Researcher: What are the two starting sequences?

Modeller: The target is a nuclear transport factor 2 family protein from Pseudomonadota, and the binder is a nanobody. Numbering runs sequentially along each chain.
Target sequence: MPINVLAVAEQFSAAITSLDADAVAQLYTDDLVVQSNASNDTQTKDQNIAMLRVIFGIESEHGYHDIERIPTPDGFVQIHTFKPVFTDGSSGGEARVCMVAQVRDGKICRLREFLDGAQVGVFWSRVAEASKSA
Starting nanobody: QVQLQESGGGLVQPGGSLRLSCAASGSKSAYDPPGWYRQTPGNQRELVATISNDGRIKYADSLKGRFTISRENAENTVYLQMNSLKPEDTAIYYCKYEILRWSGTIDEYWGQGTQVTVSS

Co-folded model of the target and the binder:
């Protein structure tokens, strides 16, 4: 297994938890597709980054905890606990998340998320609220 | 597509009570549950109440205490209990549901409205 896919996973998590949307964007291919079991829609790279800018604007902590990683032939699987904290100090909920990523040329080209969305409904309610203000 | 069906409106005397219902179907989002708005002729719709997925409730300041929003577990139905009704509560009451799409767009869905008339 190429060791560099786990380095991509580490860089991605570091960019996310640093609340740095520009750093995250550098880890994506231009043709990135993001999917989640909590939505029937997909995201392009630009749509994902725009949403991350809204998210990072209301967070003091993105909160990836208890990270487990499994390399795959073309990427990685990451399992973590997502526990966001807002700038007012309140919790955005807590969910166990499984991400399945495909990596091409050292960048993520496909990202699939699996989680119980009800556990982070507070988080998404705040994101929706912030999106209306932007 | 989300579809919203309001019911429970009608004619009531001052001091009376009504319970409005909003049944939602086709919802793909657990993020933005229905809220209630009302509109009088010549005016914009104004907020009455919302209830979020985490149970956070917002009321219009002037209506707090007389109106209670609630939701039925697993039924996709939101209720507005209106007590101590006054003639100024006469309006069309609308249910609204907002969905944050994965694209980042917020889609708004409105019901058809239900008339509440408070008069002697």

Researcher: Where does the nanobody sit, and how far can I trust what you say about it?

Modeller: The site joins two parts of the target: a strand and loop running from V34 to Q43, and a helical stretch from G121 to K132, with W124 prominent between them. CDR1, CDR2 and CDR3 of the binder all take part. Every structure and every binding outcome here is a computed estimate, plausible but not measured, so whether any of these designs really binds is unknown. The starting design is the first incumbent.

Researcher: Start in CDR2. Should I prioritize D54T when choosing which binders to make?

Modeller: No, deprioritize it; predicted binding falls, and the incumbent stays. The binder's D54 rests against the target's V122. With T54, the model gives no dependable placement for the new side chain. The contacts don't explain the drop well, since threonine could also touch a valine.

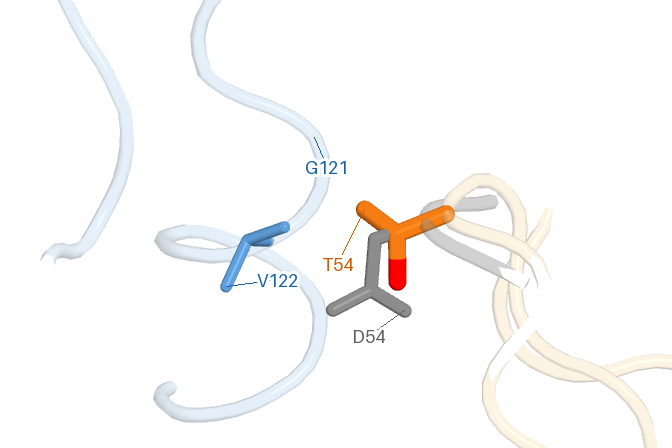
D54T in close-up beside the target's G121 and V122, with the old side chain in gray, the new one in orange and the target's residues in blue. Only one of the repeated predictions is pictured each time, with dashes for its possible hydrogen bonds; a bond that most other predictions lack is treated as absent in the text.

Researcher: Now CDR3. Is R101V expected to be affinity-enhancing or affinity-reducing?

Modeller: Expected to be reducing, and by a large margin, so the incumbent is kept. R101 forms a salt bridge with the target's D41. Valine has no charge to offer that acid, which is probably why the substitution does so badly. The model finds no reliable contacts for V101.

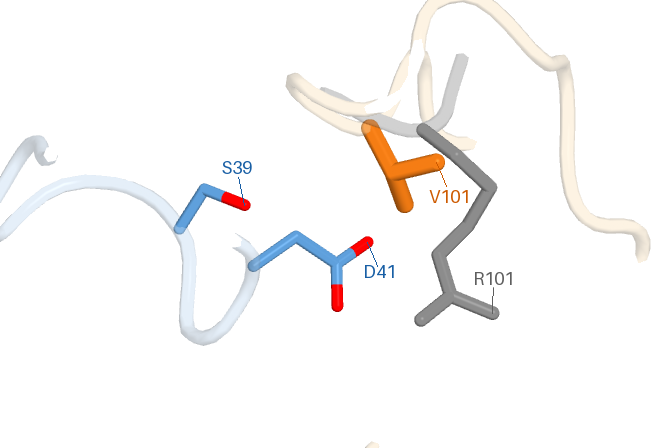
R101V in close-up, with the target's S39 and D41.

Researcher: In the computational model, does I106D tighten or loosen the complex with the target?

Modeller: It loosens the predicted complex severely, and the incumbent is unchanged. I106 lies against A128 and K132 on the target's helix. My inference is that a charged aspartate is a poor replacement for a greasy side chain beside A128, even with the positive K132 nearby. D106 has no trustworthy modelled position.

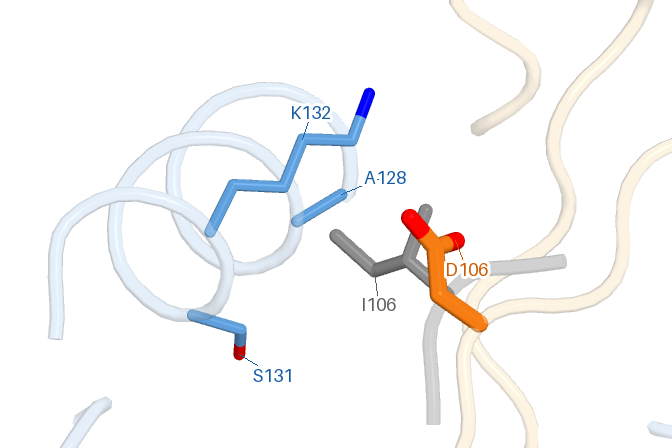
I106D in close-up, with the target's A128, S131 and K132.

Researcher: The next round pairs Y31N in CDR1 with D54I in CDR2. Would that variant be a stronger or a weaker candidate for binding the target?

Modeller: Weaker, by the prediction, so the incumbent carries on. Y31 packs against G121 and W124, and its backbone hydrogen-bonds to S125; D54 touches V122. Neither N31 nor I54 is placed with confidence. The round can't split the blame, but D54T alone is also predicted to be worse, so losing the acid at 54 may contribute.

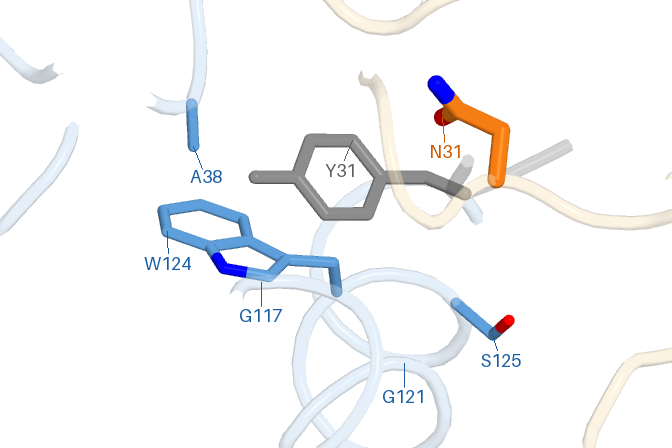
Y31N in close-up, with the target's A38, G117, G121, W124 and S125.

Researcher: For binding to the target, is the variant with E98R and I106Y an upgrade or a downgrade?

Modeller: A steep downgrade, as predicted, and the incumbent holds. E98 pairs with the target's K132 in a salt bridge, and I106 packs on A128 and K132. Arginine at 98 would set positive charge against K132, a likely source of trouble, though the tyrosine at 106 changes too and the two effects aren't separated. Neither new side chain gets a confident placement.

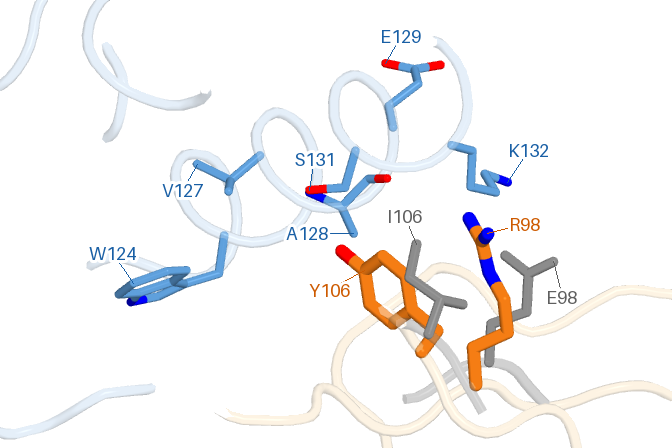
E98R and I106Y in close-up, with the target's W124, V127, A128, E129, S131 and K132.

Researcher: Should I prioritize R56K together with E98P when choosing which binders to make?

Modeller: No, deprioritize the pair; predicted binding falls far, and the incumbent remains. R56 lies against the target's R126, a like-charged neighbour, and lysine keeps that positive charge. Proline at 98, however, can't replace glutamate's salt bridge with K132. That makes E98P the likelier culprit, but this is an inference, as neither substitution is tested alone. The new contacts are too uncertain to describe.

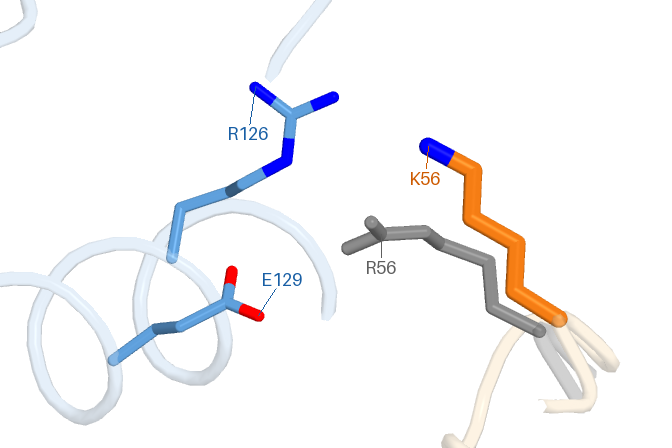
R56K in close-up, with the target's R126 and E129.

Researcher: Is the combination of R101Y and W102N expected to be affinity-enhancing or affinity-reducing?

Modeller: Expected to be strongly reducing; the incumbent stays. R101 supplies the salt bridge to D41. W102 covers a wide patch, S36, S39, D41, T42, Q43 and W124, and its backbone hydrogen-bonds to Q43. Y101 lacks the positive charge and N102 is small and not aromatic, so either loss could plausibly hurt. No steady contacts can be assigned to the replacements.

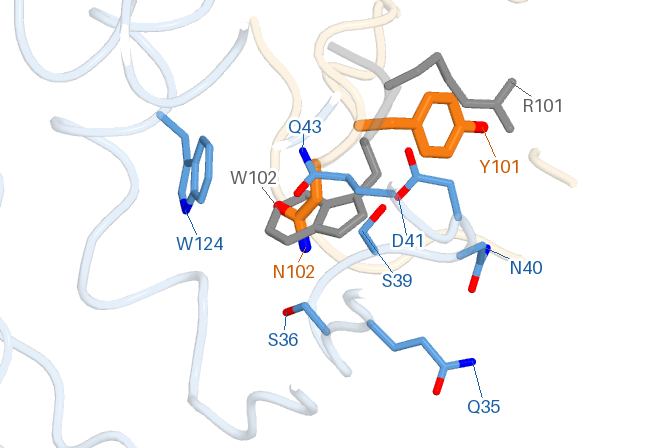
R101Y and W102N in close-up, with the target's Q35, S36, S39, N40, D41, Q43 and W124.

Researcher: Back to CDR1, with one substitution. In the computational model, does Y31S tighten or loosen the complex with the target?

Modeller: Neither; the modelled complex is about equally good, and the incumbent is retained. Y31 gives up its packing on G121 and W124 and its backbone hydrogen bond to S125, while S31 only grazes S125. The inference is that the tyrosine's contacts add little in this design, despite its aromatic ring.

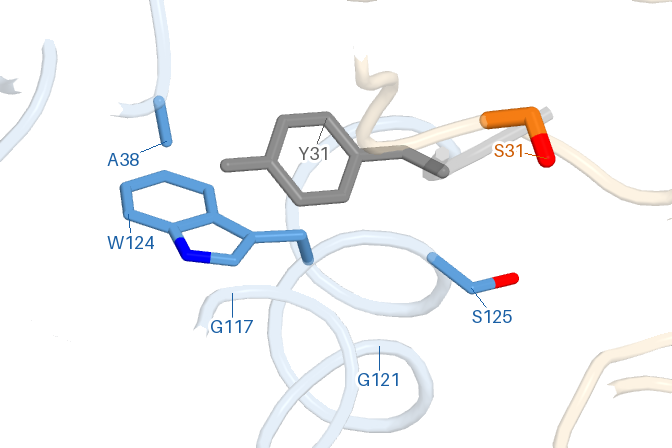
Y31S in close-up, with the target's A38, G117, G121, W124 and S125.

Researcher: Would the variant carrying W102S and G104D be a stronger or a weaker candidate for binding the target?

Modeller: Much weaker, the model suggests, so the incumbent doesn't change. W102 has the broad packing around D41 to Q43, whereas G104 makes only slight contact with M51. Serine is far too small to cover tryptophan's patch, which probably matters, but the new acid at 104 may also contribute. Neither replacement has a dependable pose.

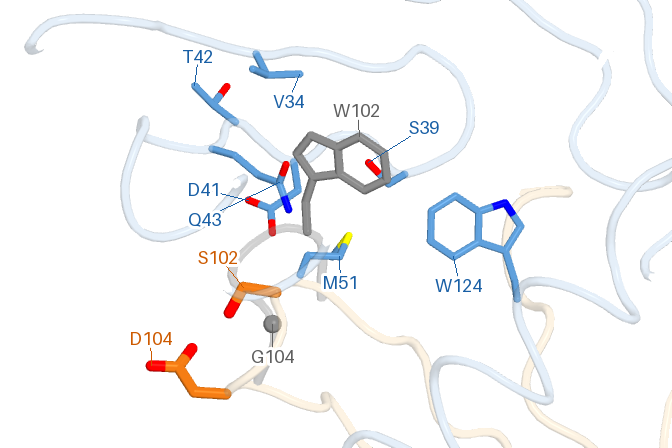
W102S and G104D in close-up, with the target's V34, S39, D41, T42, Q43, M51 and W124.

Researcher: For binding to the target, is the variant with A30M and W102Y an upgrade or a downgrade?

Modeller: An upgrade, by prediction, and it becomes the new incumbent. A30 has no steady contact; M30 packs on W124 and forms a backbone-to-backbone hydrogen bond with A38. Y102 keeps an aromatic ring over S36, D41, T42 and Q43, adds V34 and Q35, and has backbone hydrogen bonds to D41 and Q43. It gives up S39 and W124. K28 also gains contacts with N37, A38 and N40. Methionine's greasy reach to W124 may help, but the pair shares the credit.

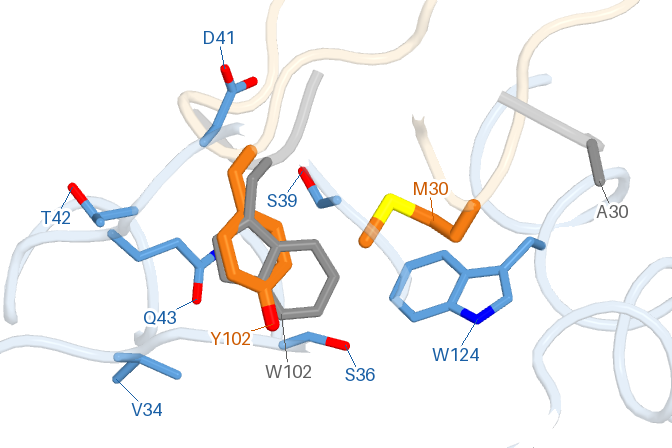
A30M and W102Y in close-up, with the target's V34, S36, S39, D41, T42, Q43 and W124.

Researcher: On that new incumbent, should I prioritize S29T with Y31R when choosing which binders to make?

Modeller: No, deprioritize it; binding is predicted to fall, and the incumbent stands. S29 has a backbone-to-backbone hydrogen bond with A38, and Y31 now packs on W124, S125 and A128. Both T29 and R31 lack steady contacts. The salt bridge from R101 to D41 also disappears, a plausible cost in lost charge pairing. The round doesn't show which substitution is responsible.

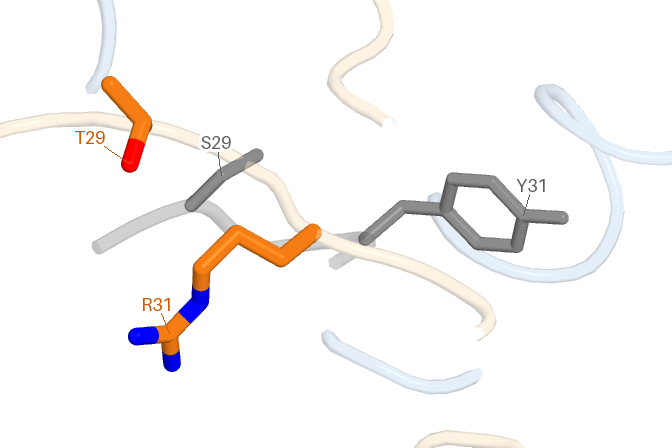
S29T and Y31R in close-up, with no target residue near enough to be drawn.

Researcher: Is Y102E plus I106H expected to be affinity-enhancing or affinity-reducing?

Modeller: Expected to be reducing, so the incumbent is kept. E102 retains D41 and Q43 and picks up S39, but loses V34, Q35, S36 and T42, along with the backbone hydrogen bond to D41. H106 still packs on A128 and K132 and adds a hydrogen bond to S131. A negative side chain beside the acidic D41 is a likely problem, though histidine's share is unknown.

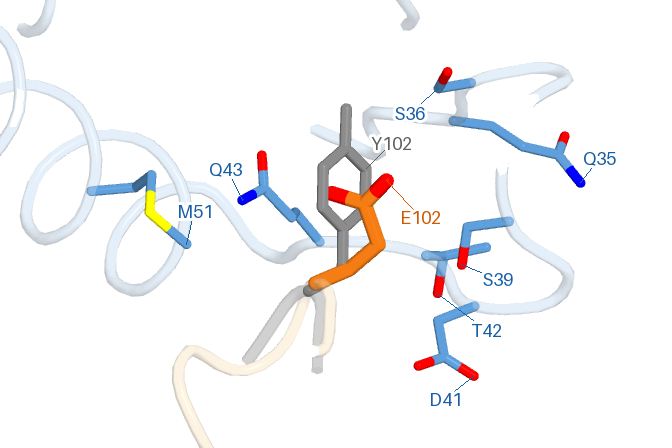
Y102E in close-up, with the target's Q35, S36, S39, D41, T42, Q43 and M51.

Researcher: In the computational model, does P33K tighten or loosen the complex with the target?

Modeller: It tightens the predicted complex, and the K33 variant is the new incumbent. P33 has no steady contact, while K33 comes near the target's K132. Two positive charges would normally repel, so that contact doesn't explain the gain. Elsewhere, D54 gains a hydrogen bond to S125, which may help.

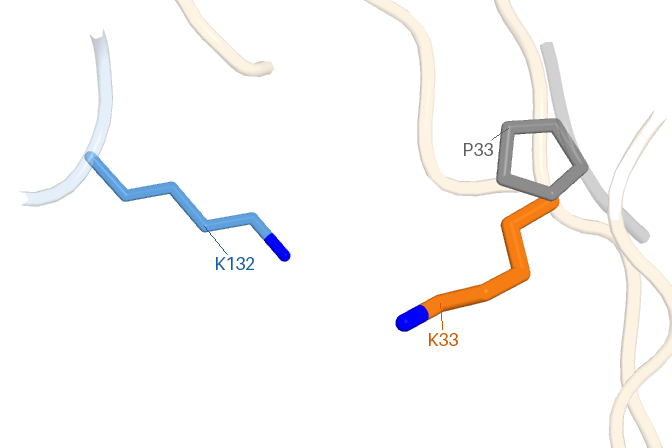
P33K in close-up, with the target's K132.

Researcher: Would the variant with S29P and Y102K be a stronger or a weaker candidate for binding the target?

Modeller: Weaker, it is predicted, and the incumbent survives. P29 merely brushes A38 and S39, without the backbone hydrogen bond S29 has with A38. K102 holds on to D41, T42 and Q43 and reaches Q47, but it leaves V34, Q35 and S36. Losing the aromatic ring is a reasonable suspect, although S29P confounds it and the R101 to D41 salt bridge is lost as well.

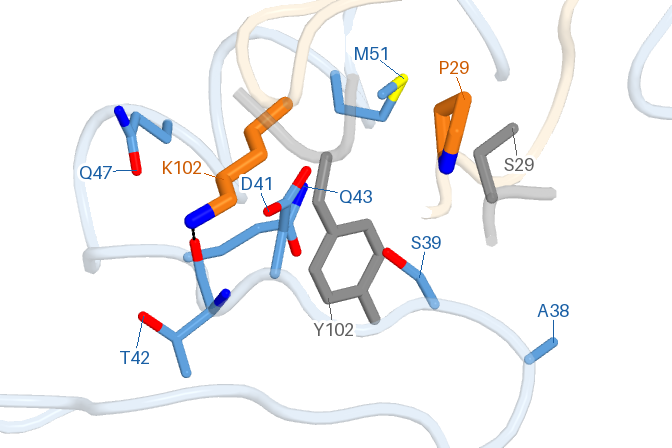
S29P and Y102K in close-up, with the target's A38, S39, D41, T42, Q43, Q47 and M51.

Researcher: For binding to the target, is the variant with P34T and N53S an upgrade or a downgrade?

Modeller: An upgrade in the prediction, and it takes over as the incumbent. P34 has no steady contact, and neither does T34. N53 only skims S125, and S53 loses even that. D54 now packs on S125 and Y102 on S39, while K28 no longer packs on N40. These small shifts don't clearly explain the gain, nor say which substitution earns it.

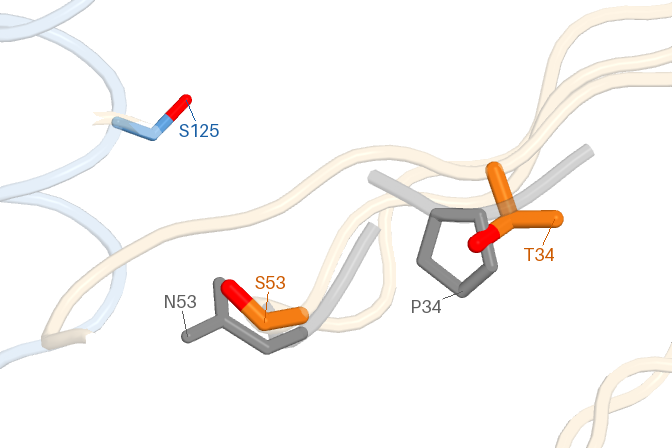
P34T and N53S in close-up, with the target's S125.

Researcher: So which design is the overall best?

Modeller: That last incumbent, which combines A30M, P33K, P34T, N53S and W102Y. It is predicted to bind far better than the starting design, and its modelled interface is confident.
Final nanobody: QVQLQESGGGLVQPGGSLRLSCAASGSKSMYDKTGWYRQTPGNQRELVATISSDGRIKYADSLKGRFTISRENAENTVYLQMNSLKPEDTAIYYCKYEILRYSGTIDEYWGQGTQVTVSS

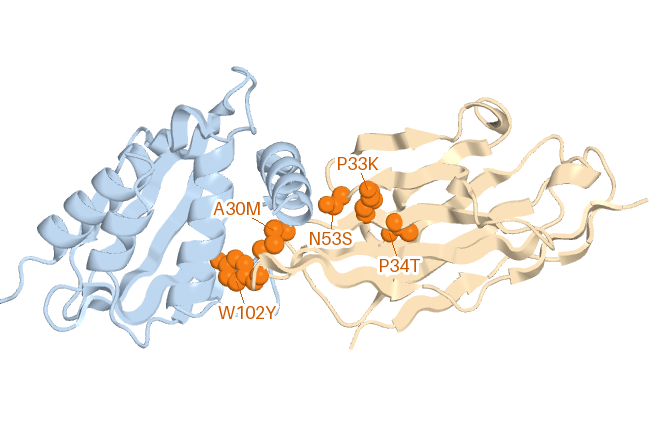
The whole final complex, with the target in pale blue, the binder in pale orange and the side chains that differ from the start as orange spheres.

Researcher: What does this target want from a binder?

Modeller: The predictions favor a positive side chain at 101 to pair with D41: valine alone is far worse, and tyrosine fails in a pair. They favor an acid at 98 for K132, though arginine and proline there are tried only alongside other changes.

At 102, they favor a large aromatic over the V34 to Q43 stretch. Tyrosine appears in the best design, while asparagine, serine, glutamate and lysine all appear in losing pairs. At 106, a greasy isoleucine suits A128 and K132; aspartate is clearly disfavored, and tyrosine and histidine are doubtful because they come with partners.

Keep aspartate at 54, which ends up bonded to S125; threonine is worse alone, and isoleucine loses in a pair. In CDR1, serine at 29 and methionine at 30 both bond through their backbones to A38, and methionine also packs on W124. Position 31 looks more tolerant, since serine matches tyrosine in the starting design, but arginine belongs to a losing pair later.

Lysine at 33 is favored without a clear contact reason, as is the T34 and S53 pair. Above all, avoid removing the charges that meet D41 and K132, or shrinking the aromatic at 102.